The starting design was a 64-residue minibinder with three helices, set against a DUF4240 domain-containing protein from Chitinophaga. No binding was measured; every structure and effect described here is a computed prediction.

Target: MNMQAIFDHFNTHQEIPVDDVTWMIANKLEVYNALQVRTNRNFAIRLLASLVDLRKTYMHDIGIQDIAFGCLMVALHRQIGDCLLVWKAKNTDFDTYCGVDIELVPFMGLPATIAYLKTNTDPDAAKALTYIAGCDEEEDFGDLDRYYAHNDQHWFMTM

Starting design: GRIFFLDVVKGLSEEEYEIGRKLYDEVAKEADKVIKDSMSREERFKLHNKYLLKMAKRLIEKLK

This is the structural model for those sequences.
């Protein structure tokens, strides 16, 4: 199993099999490195969706670290609208709500994220905005540039 | 440290897992009544651990 085979299957069938998801959460740094070499937003979105779906079933061992990993893969494509996908993934359940880093949502920066959320009519946008407005910018977000400077070192990338 | 649902149910049978999942849903509903989006990260971690430990205690009682 390698990333080229996984990408080839995705490009051909528009799917990510459970065995490919299972391998990728065991090889997160290889996934990260592959997506740094050649970006693929549609793959990252499907991976996150697959992780969320697998987590929702009691028969799969998808940890909150794996949801956070999927969120990072989406965030790194830097498409502002995807902040809602990351927010929704953080809200998969009580564990992910409490445990997935809020820093993954405003990956384009707080001002751009807030501006986007204010214009979006999705009820989740209003919830995300309320959550972020309630945060202490220094304590909860710190320096987002620093957070994103060493993406291979996040707690959820090494677990 | 931090305690998550899968830590509590690790090593249980499929039947015991289902009991744990129902208890998890119950404690999550209880926590929703007190958790706020404006809470600090530390406050959320403490509250999350409190309710996961509550779930674990109820699960032990149910599996006796």
């Amino acid at each position: 199993m390698n990333m080229q085979a996984i990408f080839d299957h995705f490009n051909t069938h528009q799917e990510i099999p459970v065995d490919d998801v299972t391998w990728m959460i065991a090889n997160k740094l290889e996934v990260y490195n592959a997506l740094q070499v050649r970006t693929n937003r549609n793959f990252a979105i499907r991976l996150l969706a697959s992780l969320v779906d697998l987590r929702k079933t009691y028969m799969h061992d998808i940890g909150i670290q794996d949801i956070a990993f999927g969120c990072l893969m989406v965030a790194l494509h830097r498409q502002i609208g995807d902040c809602l996908l990351v927010w929704k993934a953080k809200n998969t359940d009580f564990d992910t709500y409490c445990g997935v880093d809020i820093e993954l949502v405003p990956f384009m920066g707080l001002p751009a994220t807030i501006a986007y959320l204010k214009t979006n009519t999705d009820p989740d946008a209003a919830k995300a905005l309320t959550y972020i407005a309630g945060c202490d910018e220094e304590e909860d977000f710190g320096d987002l540039d620093r957070y994103y400077a060493h993406n291979d070192q996040h707690w959820f990338m090494t677990m | 440290g931090r305690i998550f649902f899968l830590d509590v149910v690790k090593g249980l049978s499929e039947e015991e897992y289902e009991i744990g999942r129902k208890l998890y849903d119950e404690v999550a509903k209880e926590a929703d009544k007190v958790i706020k989006d404006s809470m600090s990260r530390e406050e959320r971690f403490k509250l999350h651990n409190k309710y996961l430990l509550k779930m674990a205690k109820r699960l032990i009682e149910k599996l006796k």

The binder's second and third helices gathered around target F94, touching it with Y24, A28, A31, H48, Y51 and L52. Binder F5, Y24 and H48 hydrogen-bonded to neighbouring target D95. To one side, binder F4 lay against target I64; to the other, binder D37 and R44 met target Y97 and Y131.

The first design, Y17M/D37Y/S40N, had a looser predicted grip on the target. Binder Y17 had rested on target Y58 and binder D37 had hydrogen-bonded to target Y97, while S40 had no consistent partner. The variant could not be placed reliably, and no single edit could be blamed.

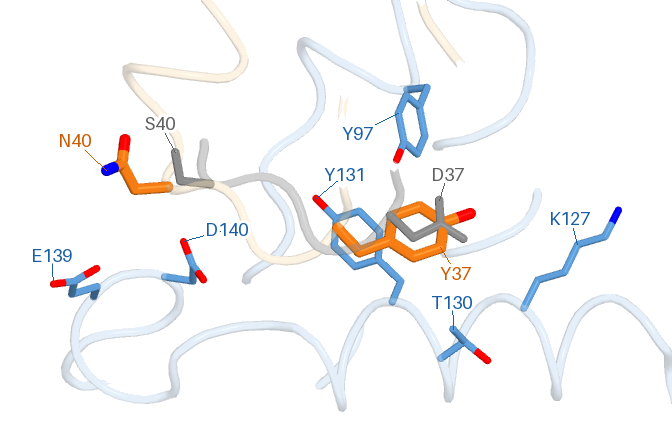
D37Y and S40N near target Y97, K127, T130 and Y131, with old side chains in gray, new ones in orange and target residues in blue. Only one of the repeated predictions is pictured each time, with dashes for its possible hydrogen bonds; the text goes by what most predictions agree on, which may be fewer bonds.

The short version for R21V, in the second helix: likely worse binding. The arginine had only grazed target K56, so its contacts hardly explained why the variant's position became uncertain. Valine's weak preference for helices may have contributed.

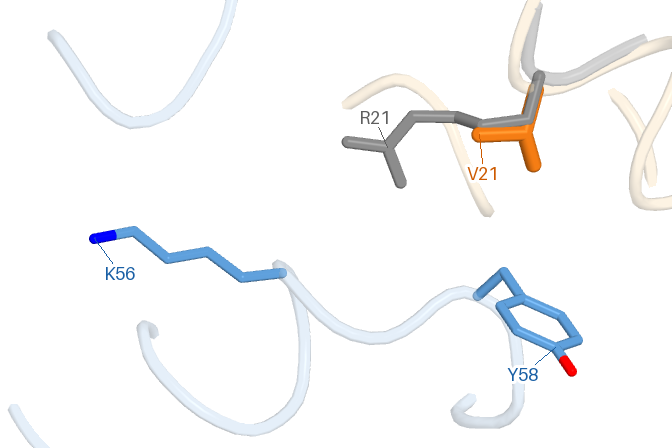
R21V laid onto the earlier pose, near target K56 and Y58.

With R44A, the target was expected to be held more weakly. From the third helix, the arginine had lain against target Y97 and Y131 and hydrogen-bonded to the latter. No dependable pose emerged with alanine, which presumably was too short to do either job.

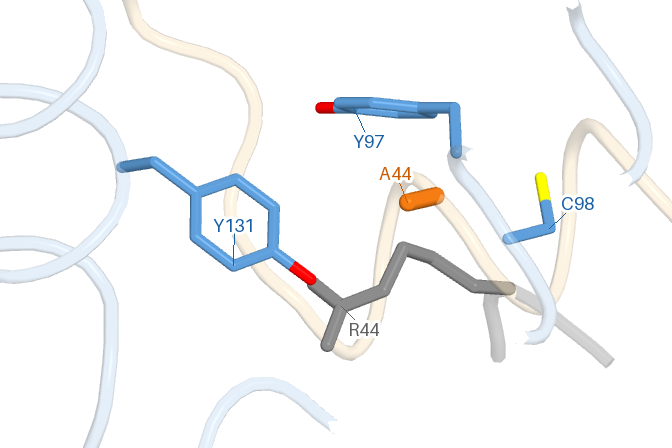
R44A with target Y97, C98 and Y131.

As far as predicted binding went, L52M was beneficial, and it was carried forward. Both side chains packed from the third helix onto target F94, though flexible methionine may have fitted the ring better. Elsewhere, binder Y17 gained a hydrogen bond to the backbone of target H60, while binder Y24 and R41 each gave one up.

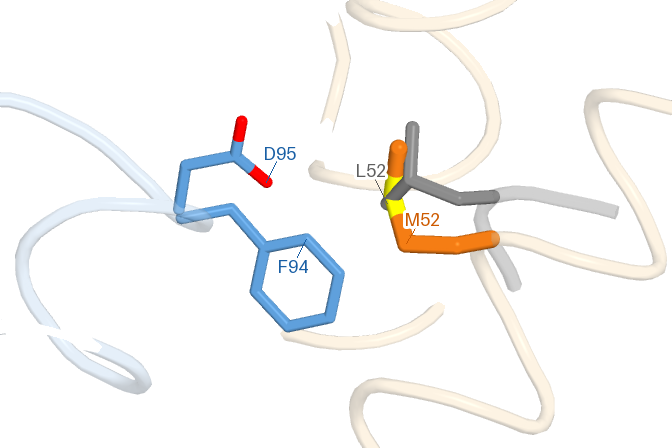
L52M beside target F94 and D95.

The binder with F4E/S40D was predicted to fall far short of the best design so far. Its F4, in the opening loop, had covered target I64, D95 and G99, whereas S40 only brushed target G134. No convincing complex formed. Replacing a ring with a negative charge beside an aspartate was a plausible cause, though the edits were not separated.

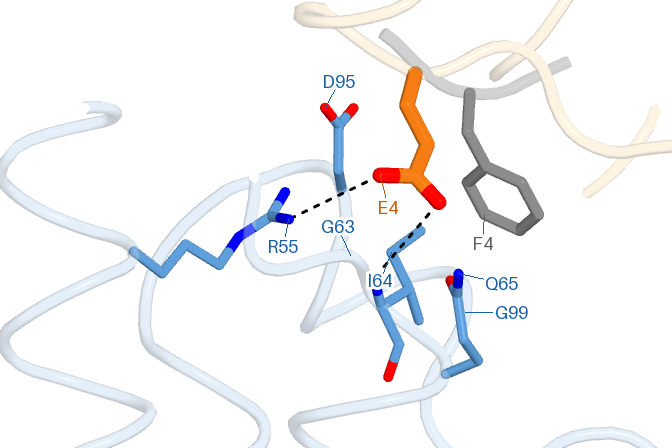
F4E among target R55, G63, I64, Q65, D95 and G99.

Once Y17I/D37L was introduced, the modelled binder held the target far more loosely. Binder Y17 had hydrogen-bonded to target H60, and binder D37 to target Y97. Neither hydrocarbon replacement could keep those bonds, but without a trustworthy pose the cause remained open.

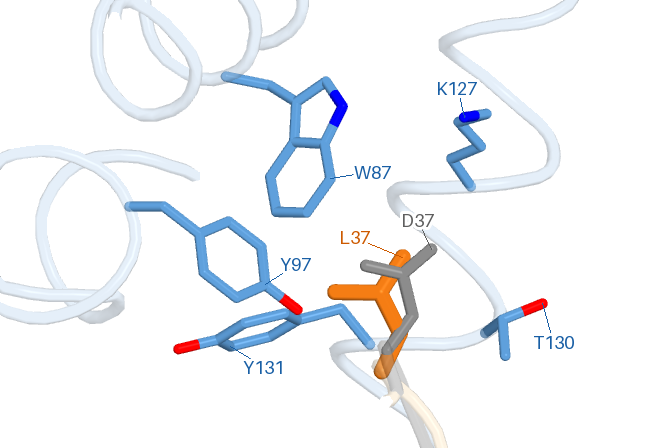
D37L laid onto the earlier pose, among target W87, Y97, K127, T130 and Y131.

The predicted grip of the L6M variant tightened greatly, making it the best design so far. Methionine in the first helix packed on target H60, as leucine had, so the gain may have come from a wider adjustment. Binder R2 and F4 reached target C98, and binder R21 bonded to the backbone of target K56. Meanwhile, binder Y17 lost its bond to the H60 backbone and binder I35 left target Y97.

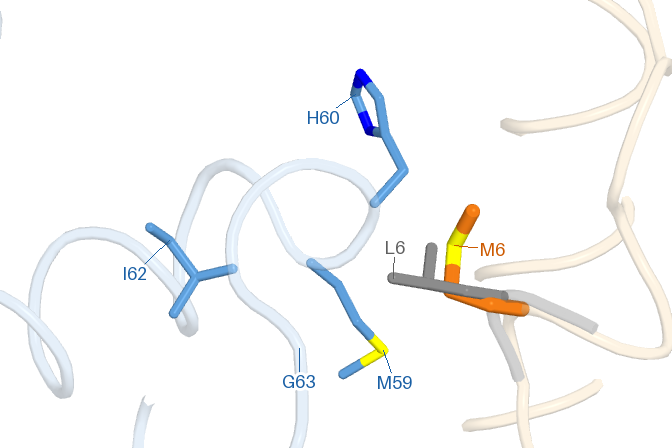
L6M near target M59, H60, I62 and G63.

For F5L/Y17R/R44D, the forecast was much worse binding. The edits altered the binder's contacts with target M59, H60, and the Y97 and Y131 pair, respectively. With several parts of the interface disturbed and no reliable placement, their effects could not be disentangled.

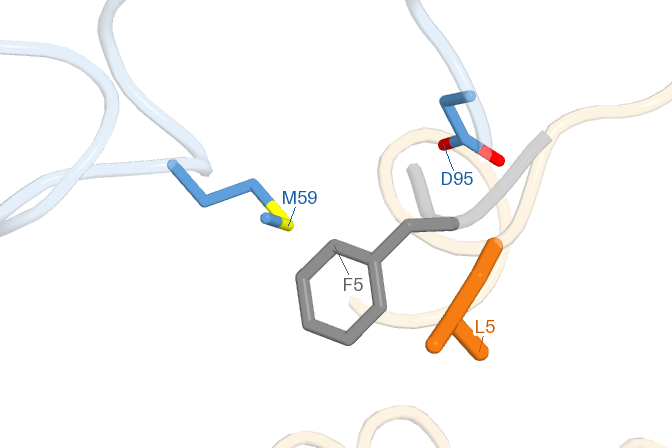
F5L laid onto the earlier pose, beside target M59 and D95.

Had R44F been adopted, the target would be held far more weakly, by prediction. Phenylalanine packed on target F94, Y97 and C98 but gave up arginine's packing and hydrogen bond with target Y131. Binder D37 also lost its bond to Y97 and its salt bridge with target K127. Nonpolar bulk apparently could not replace a polar tip here.

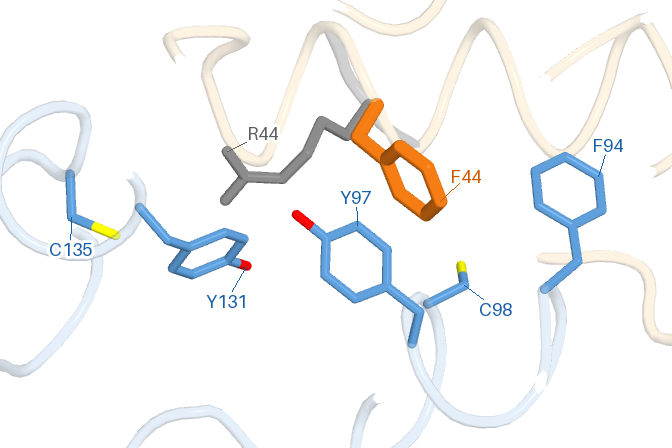
R44F among target F94, Y97, C98, Y131 and C135.

In the model, I35L/D37L/R44E was beneficial for binding, and all three edits were kept. In the loop before the third helix, binder L35 touched target Y97 where isoleucine had touched F94. Binder L37 traded aspartate's polar bonds for packing on target W87, Y97, K127, T130 and Y131, a largely aromatic pocket. Binder E44 retained the hydrogen bond to Y131 despite the reversed charge. D37L had earlier belonged to a weaker design, so its companions or the background evidently mattered.

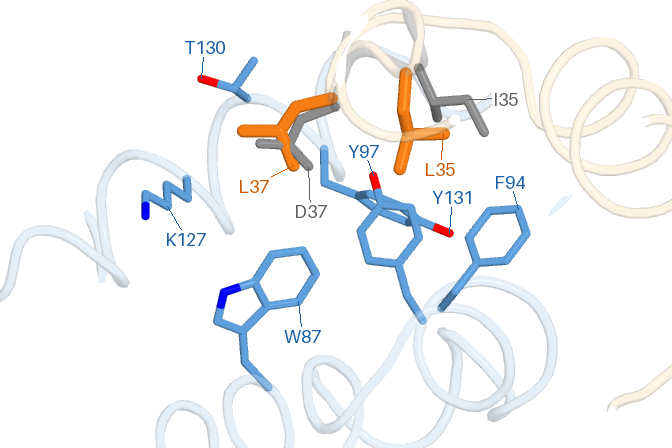
D37L and I35L with target W87, F94, Y97, K127, T130 and Y131.

The binder with the reversion L37D was predicted to underperform the best design so far by a wide margin. Aspartate recovered its hydrogen bond to target Y97 but lacked leucine's packing on W87, Y97 and K127. In this background, filling the pocket seemed worth more than the bond.

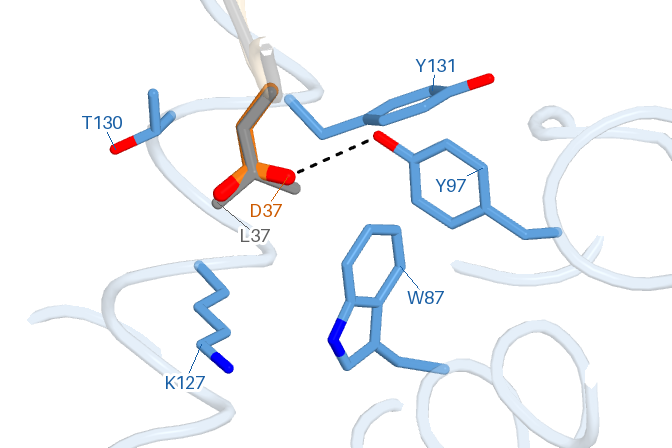
L37D among target W87, Y97, K127, T130 and Y131.

With E44K in place, the binder was expected to bind much more loosely. Glutamate had packed on target Y97, C98 and Y131 and hydrogen-bonded to Y131; lysine yielded no credible pose. Since arginine had made that bond too, the geometry of the polar tip may have mattered more than charge alone.

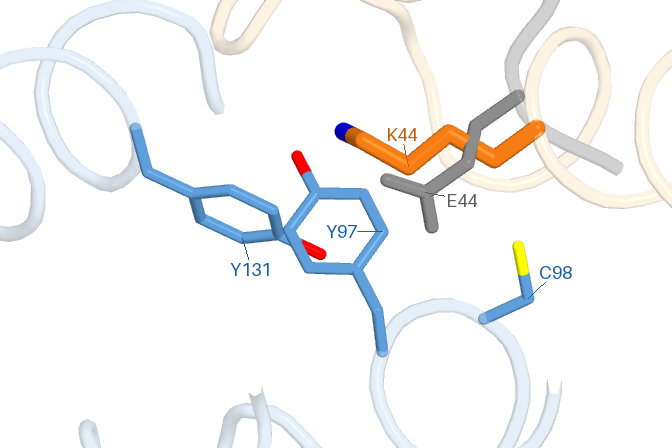
E44K near target Y97, C98 and Y131.

The computed grip of the F4Y/Y17I variant tightened, and it became the best design so far. Binder Y4 covered target I64, D95 and G99 just as phenylalanine had. Binder I17 still packed on target H60, without tyrosine's bond to its backbone, and binder Y24 slipped off target F94. These contacts offered no clear reason for the gain.

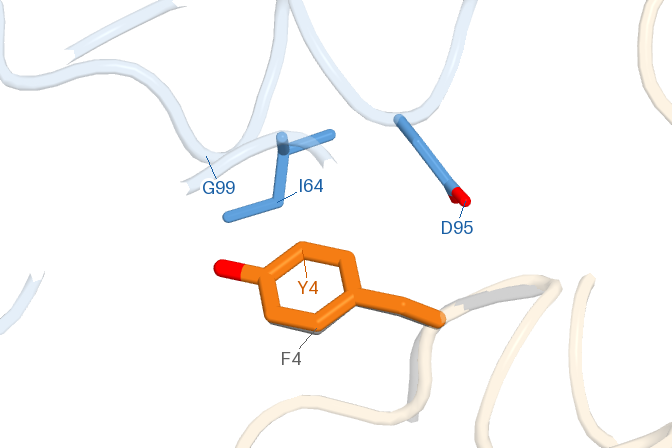
F4Y beside target I64, D95 and G99.

The outlook for M6L/R41L/H48Y: likely far worse binding. Binder M6 had rested on target H60. In the third helix, R41 had hydrogen-bonded to target Y131 and H48 to target D95. The variant found no secure position. Undoing the favorable L6M edit may have contributed, but so may disturbing either polar contact.

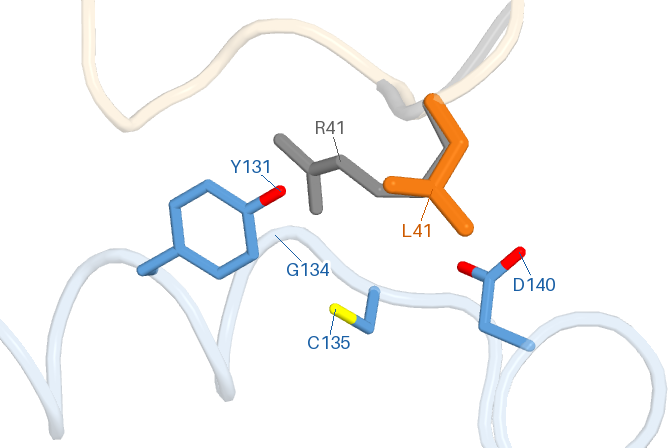
R41L laid onto the earlier pose, near target Y131, G134, C135 and D140.

With F5L alone, the predicted hold on the target was far weaker. Leucine in the first helix preserved the backbone hydrogen bond to target D95 and the packing on M59, but no longer reached H60. Binder R21 also lost target K56 and M59. The broader phenylalanine ring probably helped seat this whole edge of the interface.

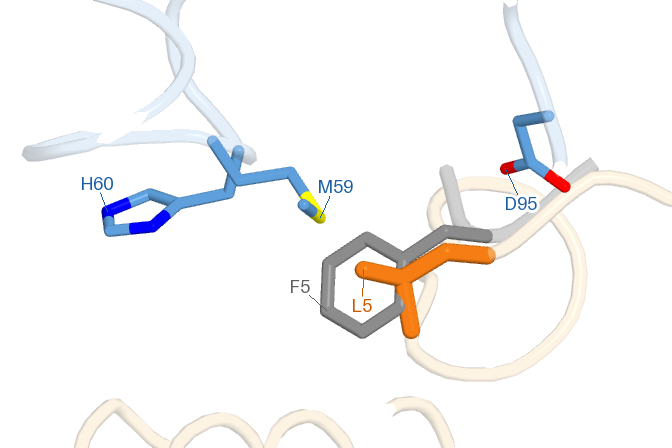
F5L with target M59, H60 and D95.

As for predicted binding, Y4F was about neutral, so tyrosine stayed. Either ring packed on target I64, D95 and G99, and the hydroxyl seemed dispensable. Because this design kept I17, it pointed to Y17I as the source of the earlier F4Y/Y17I gain.

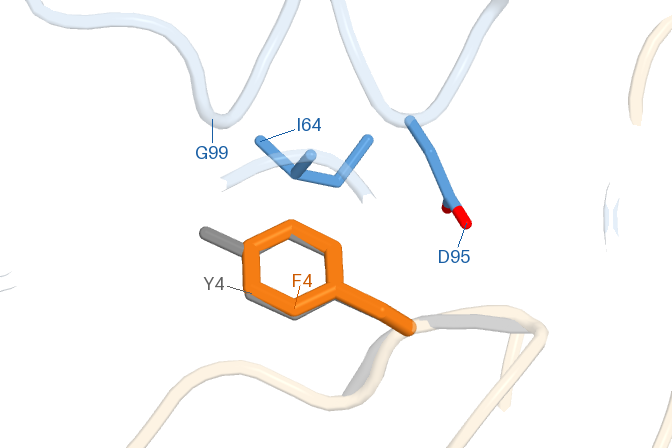
Y4F against target I64, D95 and G99.

The binder with L37M trailed the best design so far by a large predicted margin. Methionine retained target W87 and Y131 but missed Y97, K127 and T130, and binder R41 lost its packing on Y131 and C135. Being hydrophobic was not enough; leucine's branched shape apparently suited the pocket better.

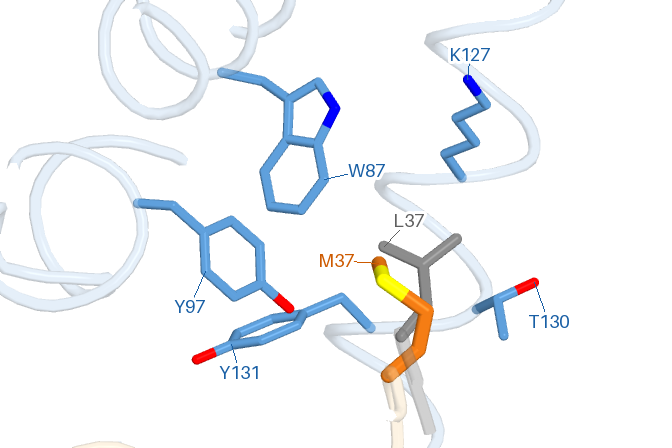
L37M among target W87, Y97, K127, T130 and Y131.

Once M39L was made, the binder was predicted to bind far more loosely, with no well-defined pose. This loop methionine had scarcely touched target G134, so direct contacts did not explain the loss. It may have supported the loop that positions binder L37.

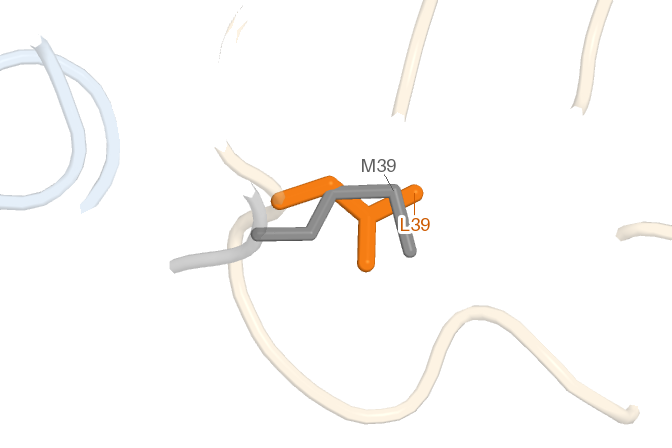
M39L laid onto the earlier pose, with no target residue close enough to draw.

The best design overall carried F4Y/L6M/Y17I/I35L/D37L/R44E/L52M. It was predicted to bind far better than the start, with a confidently modelled interface.

Final design: GRIYFMDVVKGLSEEEIEIGRKLYDEVAKEADKVLKLSMSREEEFKLHNKYMLKMAKRLIEKLK

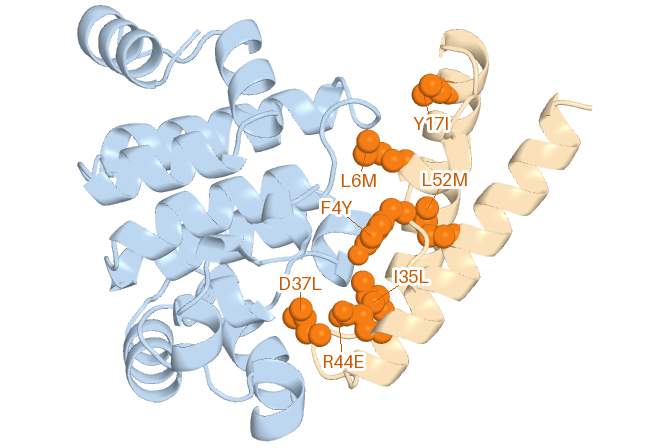
The final complex, with the target in pale blue, the binder in pale orange and side chains that differ from the start as orange spheres.

For this target, the predictions favor a nonpolar cradle around its F94, built from binder A28, A31, L47, H48, Y51 and M52. Alongside it, binder Y24, H48 and the F5 backbone supply hydrogen bonds around target D95, although those bonds were never tested in isolation. Toward target I64, M59 and H60, the models prefer an aromatic ring at binder position 4, phenylalanine at 5, methionine at 6 and probably isoleucine at 17. Toward target W87, Y97 and Y131, they favor leucine at binder position 37, accompanied by L35, and a side chain at 44 that both packs on and hydrogen-bonds to Y131, as glutamate did.

The predictions argue against leucine at binder position 5, aspartate or methionine at 37 in the reworked loop, and alanine, phenylalanine or lysine at 44. They also favor keeping binder R21 and M39, where edits lowered predicted binding even though the original side chains hardly touched the target at the time.